Client: The target is peptidyl-tRNA hydrolase from ants (Formicidae): MKCQNKKNGKRRGNNKFKGLNKLLNRKKLKRNSKWEIIYNEQSGKFRFVKKQNKKNVELNEYVFYSVLNTEIVIEFGLAAKTITHGILALHNKLAANQVKNPYIVQWRNSGANIIVLQGYNHRHLKHLEKEAKFTALGRHALYHQRYQNYQMLVLTVFGRKEEIEDIFDGMKRL

The starting minibinder is: SDAELEVFKRDGKWVAVLRFRPVGQSFTLEKAVDTLDQAKDQAFVHTILANIITEIVRNQAAEQ

Folding the sequences together gives this model.
Amino acid sequence: MKCQNKKNGKRRGNNKFKGLNKLLNRKKLKRNSKWEIIYNEQSGKFRFVKKQNKKNVELNEYVFYSVLNTEIVIEFGLAAKTITHGILALHNKLAANQVKNPYIVQWRNSGANIIVLQGYNHRHLKHLEKEAKFTALGRHALYHQRYQNYQMLVLTVFGRKEEIEDIFDGMKRL
Amino acid sequence: SDAELEVFKRDGKWVAVLRFRPVGQSFTLEKAVDTLDQAKDQAFVHTILANIITEIVRNQAAEQ
Repeated sequence: MKCQNKKNGKRRGNNKFKGLNKLLNRKKLKRNSKWEIIYNEQSGKFRFVKKQNKKNVELNEYVFYSVLNTEIVIEFGLAAKTITHGILALHNKLAANQVKNPYIVQWRNSGANIIVLQGYNHRHLKHLEKEAKFTALGRHALYHQRYQNYQMLVLTVFGRKEEIEDIFDGMKRL
Repeated sequence: SDAELEVFKRDGKWVAVLRFRPVGQSFTLEKAVDTLDQAKDQAFVHTILANIITEIVRNQAAEQ
């Protein structure tokens, strides 16, 4: 099903300028092979799948853990945005790393699993950060800039689930 | 049927919209950006946020 790239009137103009496509990535745009977004009705979650990566089923399960400082962040909307910010910061750093990018690709292809947990306070998050140092593929601590109290708002940890899940044993889901 | 992701142009901007309904509660995520590539990036952000919202809503519903 084609998108209507008919002119004006219906779509506020067709803005798929050829010059813009050439500048950005016309080869990938032309092949439409970048990403598919698949909604899983049973899990209620979205995932990204590369078109070319159809038989890449791995035994290892990769996961993001996000631990929110619930002493500070209590409002639902702010919590969701803060957690997302931390995940994106870590995800983008790892995706740009040539050694670690394949694990991010595998994570995306296997359901893009995220586990969101209640952290007690800043000290609890700092303890978890130290425990993750040697077992995780990546970690990112997001701090509150405004008051400079160095309170960690959310700790994000990425890795192989079997290797990192013990860090979070017994913690409550958010 | 349960979720809809769109990227389109409106009023000179590119808009990424995601509608989804975890545990019967409806959400709409919408952001207007300047370029198509930014809108595709925003669509990815929307799917991450939707997964997080879904997890939170499900966990709260399970506590009831």

Consultant: The structures and binding effects are all predictions, so they may be mistaken.

Client: What does L18V/N59I do to the binder in the first round?

Consultant: Predicted affinity decreases sharply. In the parent, Leu18 on the second strand rests against target Phe46, and Asn59 on the helix against target Arg173. The variant has no reliable placement, so neither mutation can be singled out.

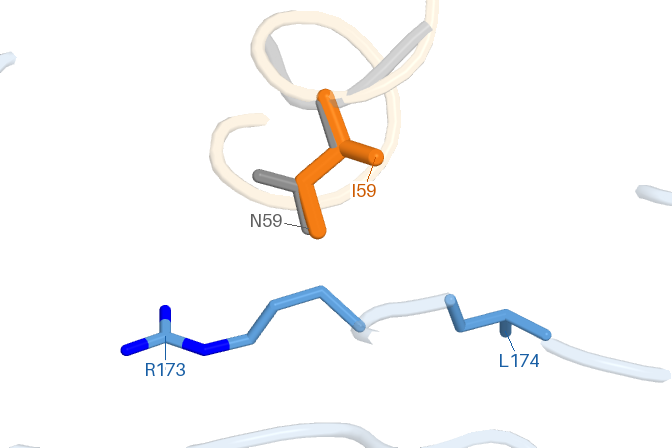
N59I overlaid on the parent's pose, with the old side chain gray, the new one orange, and target Arg173 and Leu174 blue. Dashes in these pictures mark polar contacts in a single prediction; only those that persist from model to model count as bonds in the text.

Client: What about D11Y?

Consultant: It decreases predicted affinity. Binder Asp11 sits in a loop without a stable target contact, and the variant's binding mode is uncertain, so the contacts offer no explanation.

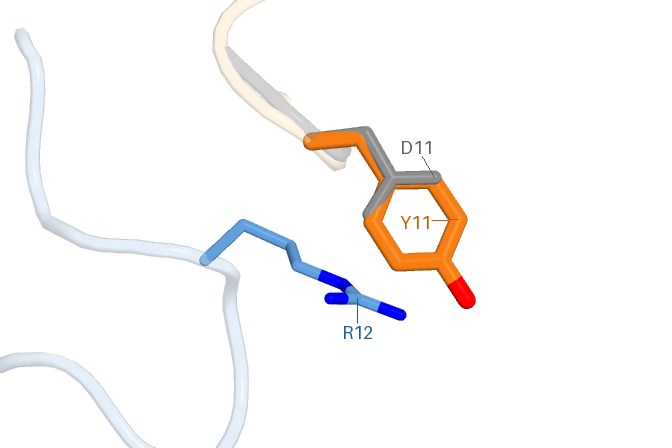
D11Y on the parent's pose, with target Arg12.

Client: And D2F/T54L/E55V?

Consultant: There is a large decrease in predicted affinity, with no dependable pose. Binder Asp2 and Thr54 only graze the target, but Glu55 on the helix forms a salt bridge with target Arg173 and a hydrogen bond to the target's Val116 backbone. A valine side chain can do neither, which may contribute.

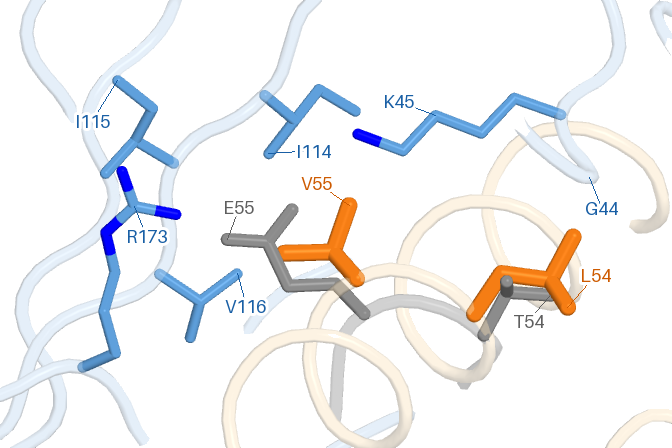
E55V/T54L on the parent's pose, with target Gly44, Val116 and Arg173.

Client: How does S1R/I53M/R58W fare?

Consultant: Predicted affinity decreases greatly. Binder Ser1 is peripheral, whereas Ile53 meets target Phe76 and Arg58 hydrogen-bonds to the backbone of target Ser43. Disturbing those helix contacts could be costly, but the variant cannot be placed well enough to tell.

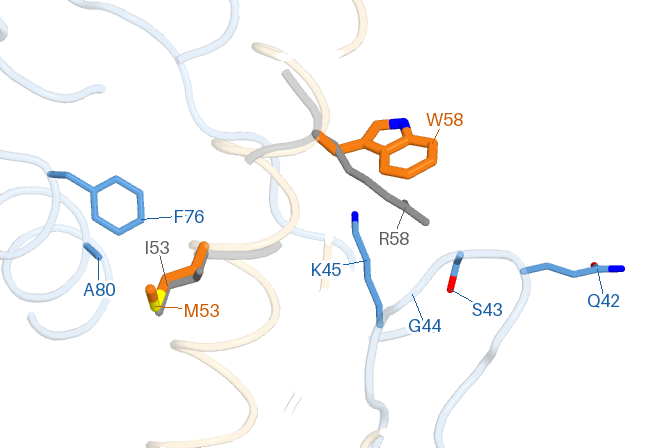
R58W/I53M on the parent's pose, with target Ser43 and Phe76.

Client: What happens with F44M alone?

Consultant: Predicted affinity decreases steeply, and no convincing pose remains. The parent's Phe44 projects from the helix against target Phe48, Leu88 and His91. Methionine is also hydrophobic, so this patch probably favors the ring's broad, rigid shape.

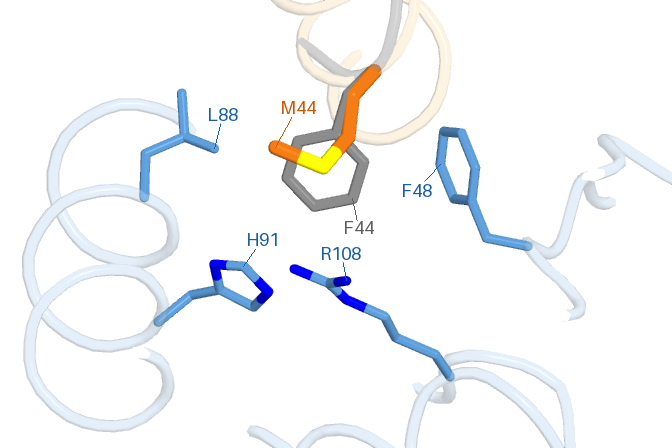
F44M on the parent's pose, with target Phe48, Leu88 and His91.

Client: What about A3E/K40F/L49E?

Consultant: Predicted affinity increases greatly, and this becomes the parent. On the helix, Lys40 has no lasting contact, while Phe40 nestles against the target's hydrophobic Leu24, Phe46 and Phe48. Binder loop position 3 exchanges packing against target Tyr39 and Phe46 for a salt bridge to target Lys50. Binder Glu49 keeps leucine's contact with target Thr84, and trades target Ala80 for a salt bridge to Lys81.

The binder also shifts, and its Leu5 now touches target Trp35 and forms a backbone hydrogen bond with target Phe48. Nonpolar burial, charge pairing and strand pairing may all help, but the mutations' shares cannot be separated.

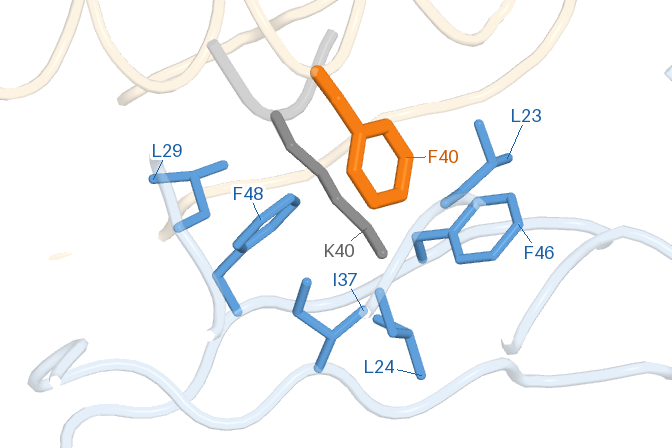
K40F with target Leu24, Phe46 and Phe48.

Client: How does D37E/Q60R compare with that parent?

Consultant: It increases predicted affinity, and both mutations carry forward. Helix position 37 moves from target Leu23 to Lys27, while Arg60 brushes target Phe76 as well as Leu174. Glutamate's longer reach may suit that basic stretch of the target, though neither mutation is tested alone.

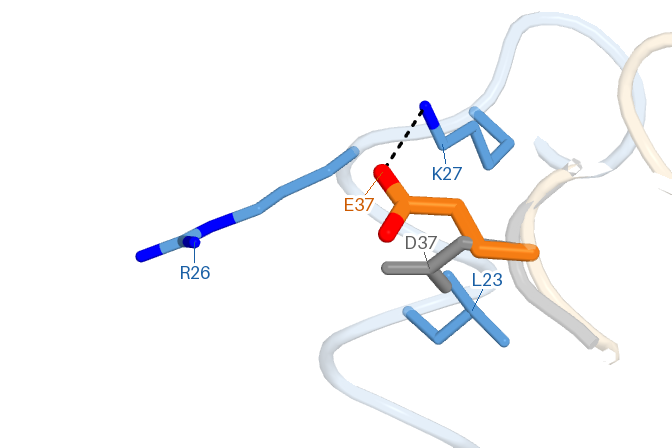
D37E with target Leu23, Arg26 and Lys27.

Client: And E37D/I53F/E63S?

Consultant: Predicted affinity decreases sharply. Binder Asp37 gains salt bridges to target Arg26 and Lys27, Phe53 reaches target Ala80 besides Phe76, and Ser63 loses only a faint contact. However, binder Phe27 leaves target Phe76, and binder Phe44 leaves target Leu88. The bulkier residue at 53 may unsettle packing that matters more than the added bridges.

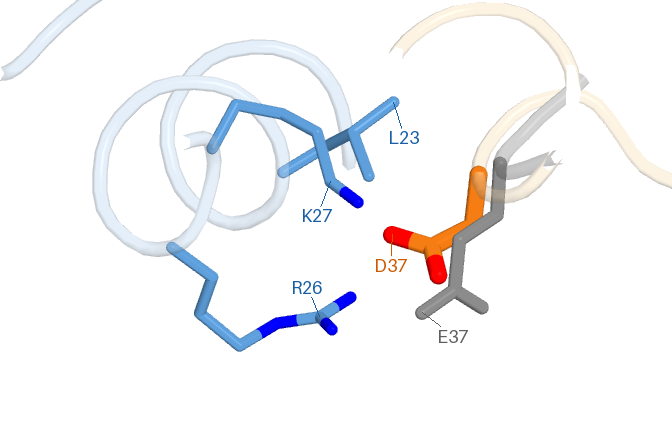
E37D with target Leu23, Arg26 and Lys27.

Client: What does E63Q do?

Consultant: Predicted affinity is essentially unchanged, so the parent stays. Near the binder's C-terminus, a glancing contact with target Lys172 gives way to one with Arg173, suggesting that this charge matters little.

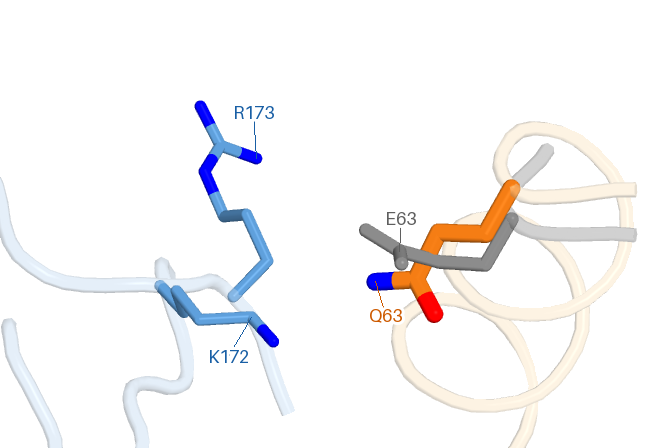
E63Q with target Lys172 and Arg173.

Client: What comes of E55Y/I56F?

Consultant: A large decrease in predicted affinity. In this parent, Glu55 only skims target Ile114 and Arg173, while Ile56 fits against target Phe76 and Leu174. Two adjacent rings may crowd this part of the helix, but without a trustworthy pose that is conjecture.

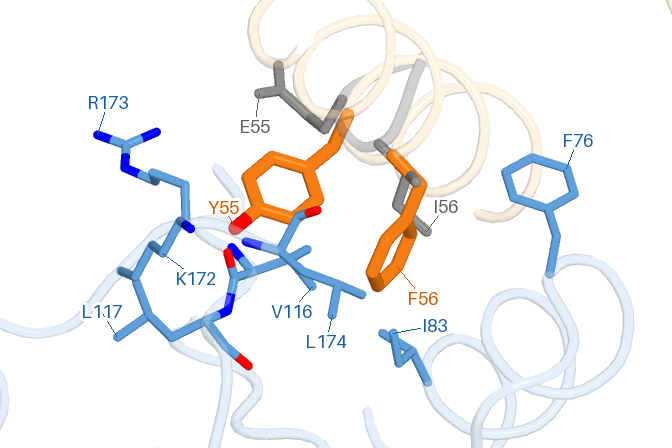
I56F/E55Y on the parent's pose, with target Phe76, Arg173 and Leu174.

Client: How about I52V?

Consultant: Predicted affinity increases, giving a new parent. Binder Ile52 contacts target Ala80, Ile83, Ile87, Ile114 and Val116, whereas valine keeps just Ala80 and Ile83. Elsewhere, binder Glu37 gains a salt bridge to target Arg26. Valine remains branched and nonpolar but is a carbon smaller, which may let the helix settle more comfortably.

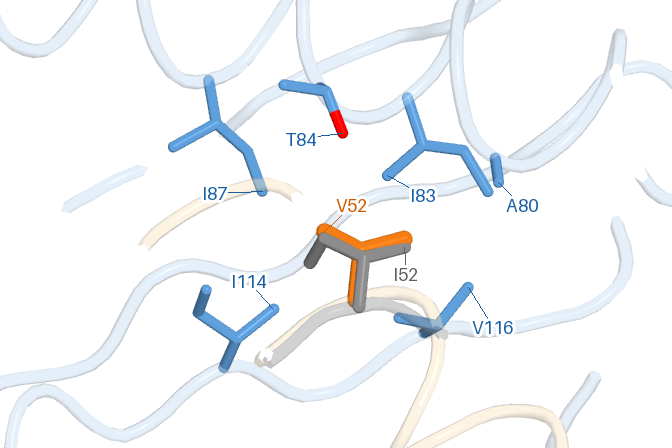
I52V with target Ala80, Ile83, Ile87, Ile114 and Val116.

Client: And E55F?

Consultant: Predicted affinity holds about level, and the mutation is not kept. The ring lies against target Ile115, Val116 and Arg173, where glutamate makes little contact. Meanwhile, binder Phe40 loses target Leu29 and binder Val57 loses target Phe76, so gains and losses may cancel.

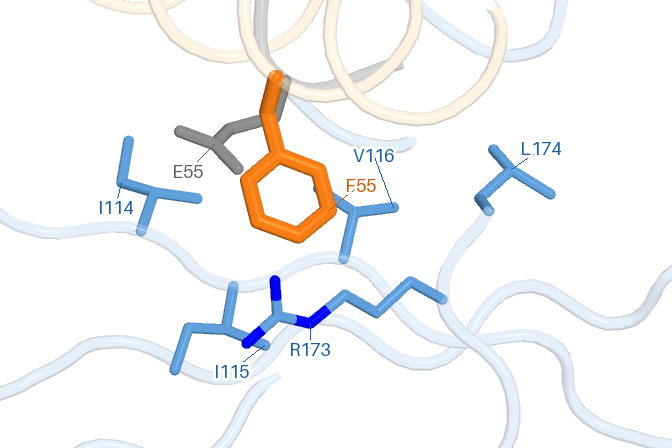
E55F with target Ile115, Val116 and Arg173.

Client: What does the round with F40V/A50D/I53F show?

Consultant: Predicted affinity decreases heavily, and the variant has no clear placement. The parent's Phe40 spans target Leu23, Leu29, Ile37, Phe46 and Phe48, a patch valine probably cannot cover. Yet Asp50 also adds charge at a helix position with no stable target contact, and Phe53 adds bulk where isoleucine meets target Phe76, so the cause is unresolved.

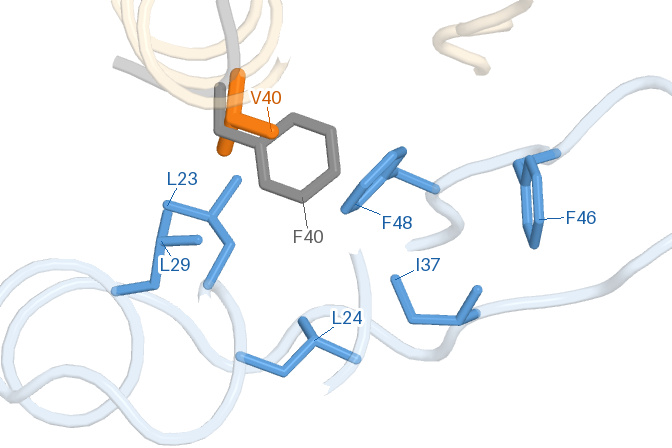
F40V on the parent's pose, with target Leu23, Leu29, Ile37, Phe46 and Phe48.

Client: What about E6I/I56F?

Consultant: The pair strongly decreases predicted affinity. On the first strand, Ile6 touches target Arg47 but forfeits glutamate's salt bridge to target Lys45. Binder Phe56 keeps target Leu174 but leaves Phe76 for the target's Ala79, Ala80, Ile83 and Val116. Binder Ile53 and Val57 also lose target Phe76. Either the missing charge pair or the disrupted hydrophobic cluster could be responsible.

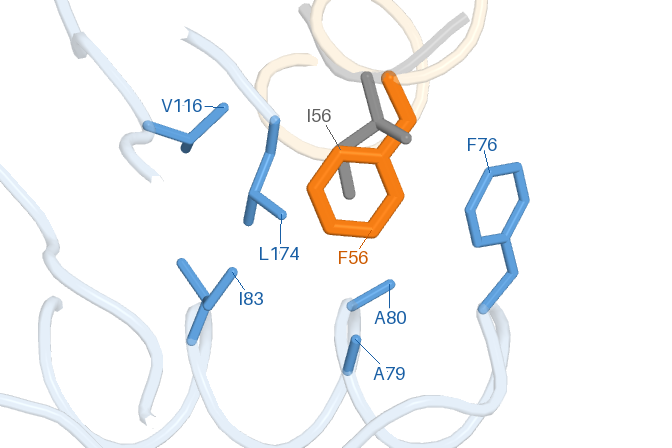
I56F with target Phe76, Ala79, Ala80, Ile83, Val116 and Leu174.

Client: And N51Q/R58K?

Consultant: There is no appreciable change in predicted affinity, and the parent stands. On the helix, Gln51 turns asparagine's faint contacts into packing against target Ile114 and a hydrogen bond to the target's Ala112 backbone. Position 58 stays disengaged. The new bond may merely replace one to water.

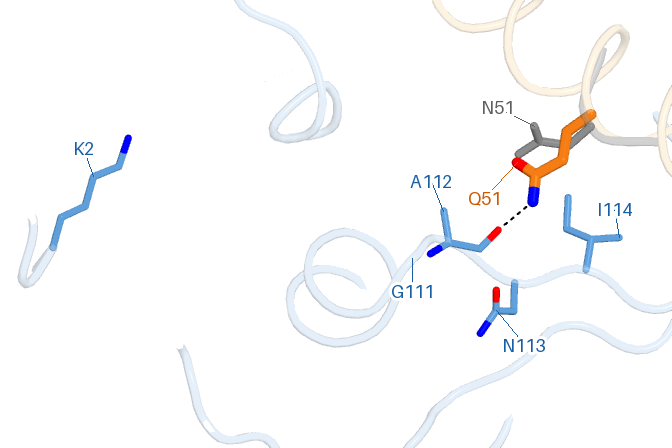
N51Q with target Ala112 and Ile114.

Client: How does E37Q/F40M do?

Consultant: Predicted affinity stays roughly the same, and neither mutation is adopted. Binder Gln37 loses the salt bridge to target Arg26, and Met40 retains only target Phe46 and Phe48. A long nonpolar side chain that reaches those rings may be enough, and the bridge appears dispensable in this combination.

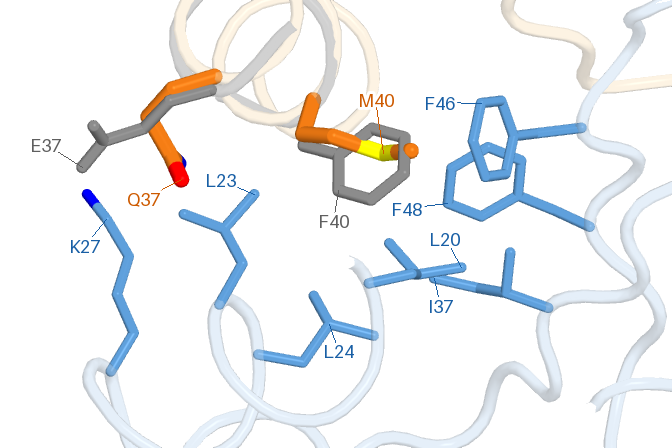
F40M/E37Q with target Leu23, Phe46 and Phe48.

Client: What about V7I/R60K?

Consultant: Predicted affinity hardly moves, so the parent remains. Like valine, Ile7 on the first strand touches target Phe46 and Phe48 and pairs with the Phe46 backbone, a hydrogen bond that uses no side-chain atoms. Binder position 60 stays marginal near target Leu174. Binder Glu37 adds a salt bridge to target Lys27 without evident benefit.

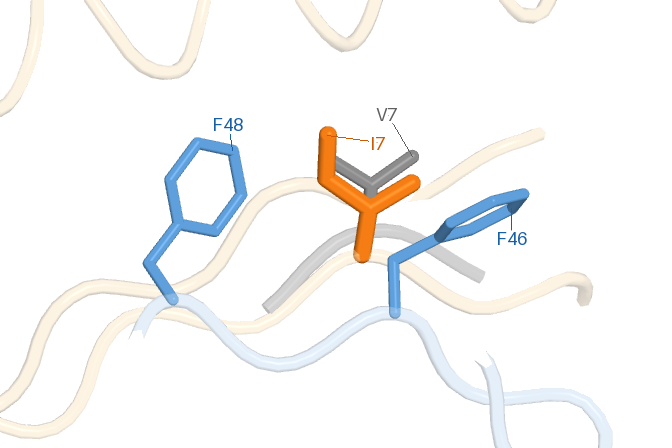
V7I with target Phe46 and Phe48.

Client: And S1W/R58A/R60F?

Consultant: Predicted affinity decreases. Of the original residues, at the binder's N-terminus and late in its helix, only Arg60 even grazes the target. No replacement makes a lasting contact, and binder Glu55 gains packing against target Ile114, so the contacts leave the decrease unexplained.

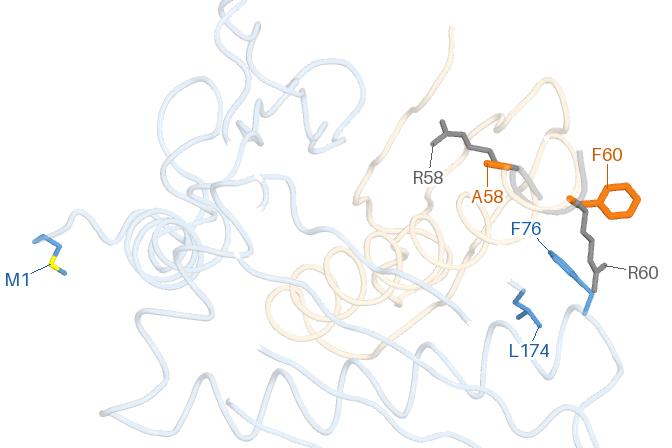
R60F/R58A with target Met1, Phe76 and Leu174.

Client: Which design ranks highest overall?

Consultant: The one carrying A3E/D37E/K40F/L49E/I52V/Q60R, with a confidently modelled interface and predicted affinity far above the start: SDEELEVFKRDGKWVAVLRFRPVGQSFTLEKAVDTLEQAFDQAFVHTIEANVITEIVRNRAAEQ

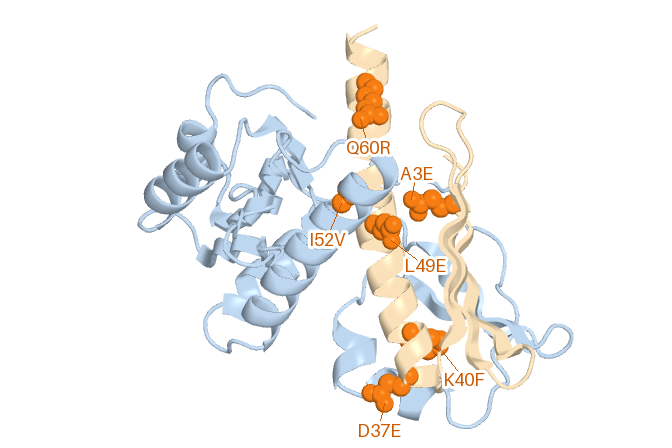
The whole final complex, with the target pale blue, the binder pale orange, and side chains differing from the start as orange spheres.

Client: What does this target want from a binder?

Consultant: The predictions favor a hydrophobic helix face beside a paired strand. On the helix, position 40 suits a large nonpolar residue against target Phe46 and Phe48, either phenylalanine or apparently methionine. Position 44, against target Leu88 and His91, favors phenylalanine over methionine. Binder Val45 and Ile48 also cover target Leu88, and valine is preferred to isoleucine at 52, beside target Ala80 and Ile83. Binder Ile53, Ile56 and Val57 join Phe27 from the third strand around target Phe76.

On the first strand, Leu5 and Val7 pair with the backbone of target Phe48 and Phe46. Binder glutamates at 3, 6 and 37 meet target Lys50, Lys45 and Arg26 respectively, though the last bridge seems optional.

The predictions argue against valine at 40 and phenylalanine at 53 or 56, although each appears only alongside other mutations. Extra contacts at 51 and 55 bring no net predicted gain, so preserving the fit of the hydrophobic core looks more valuable than enlarging the interface.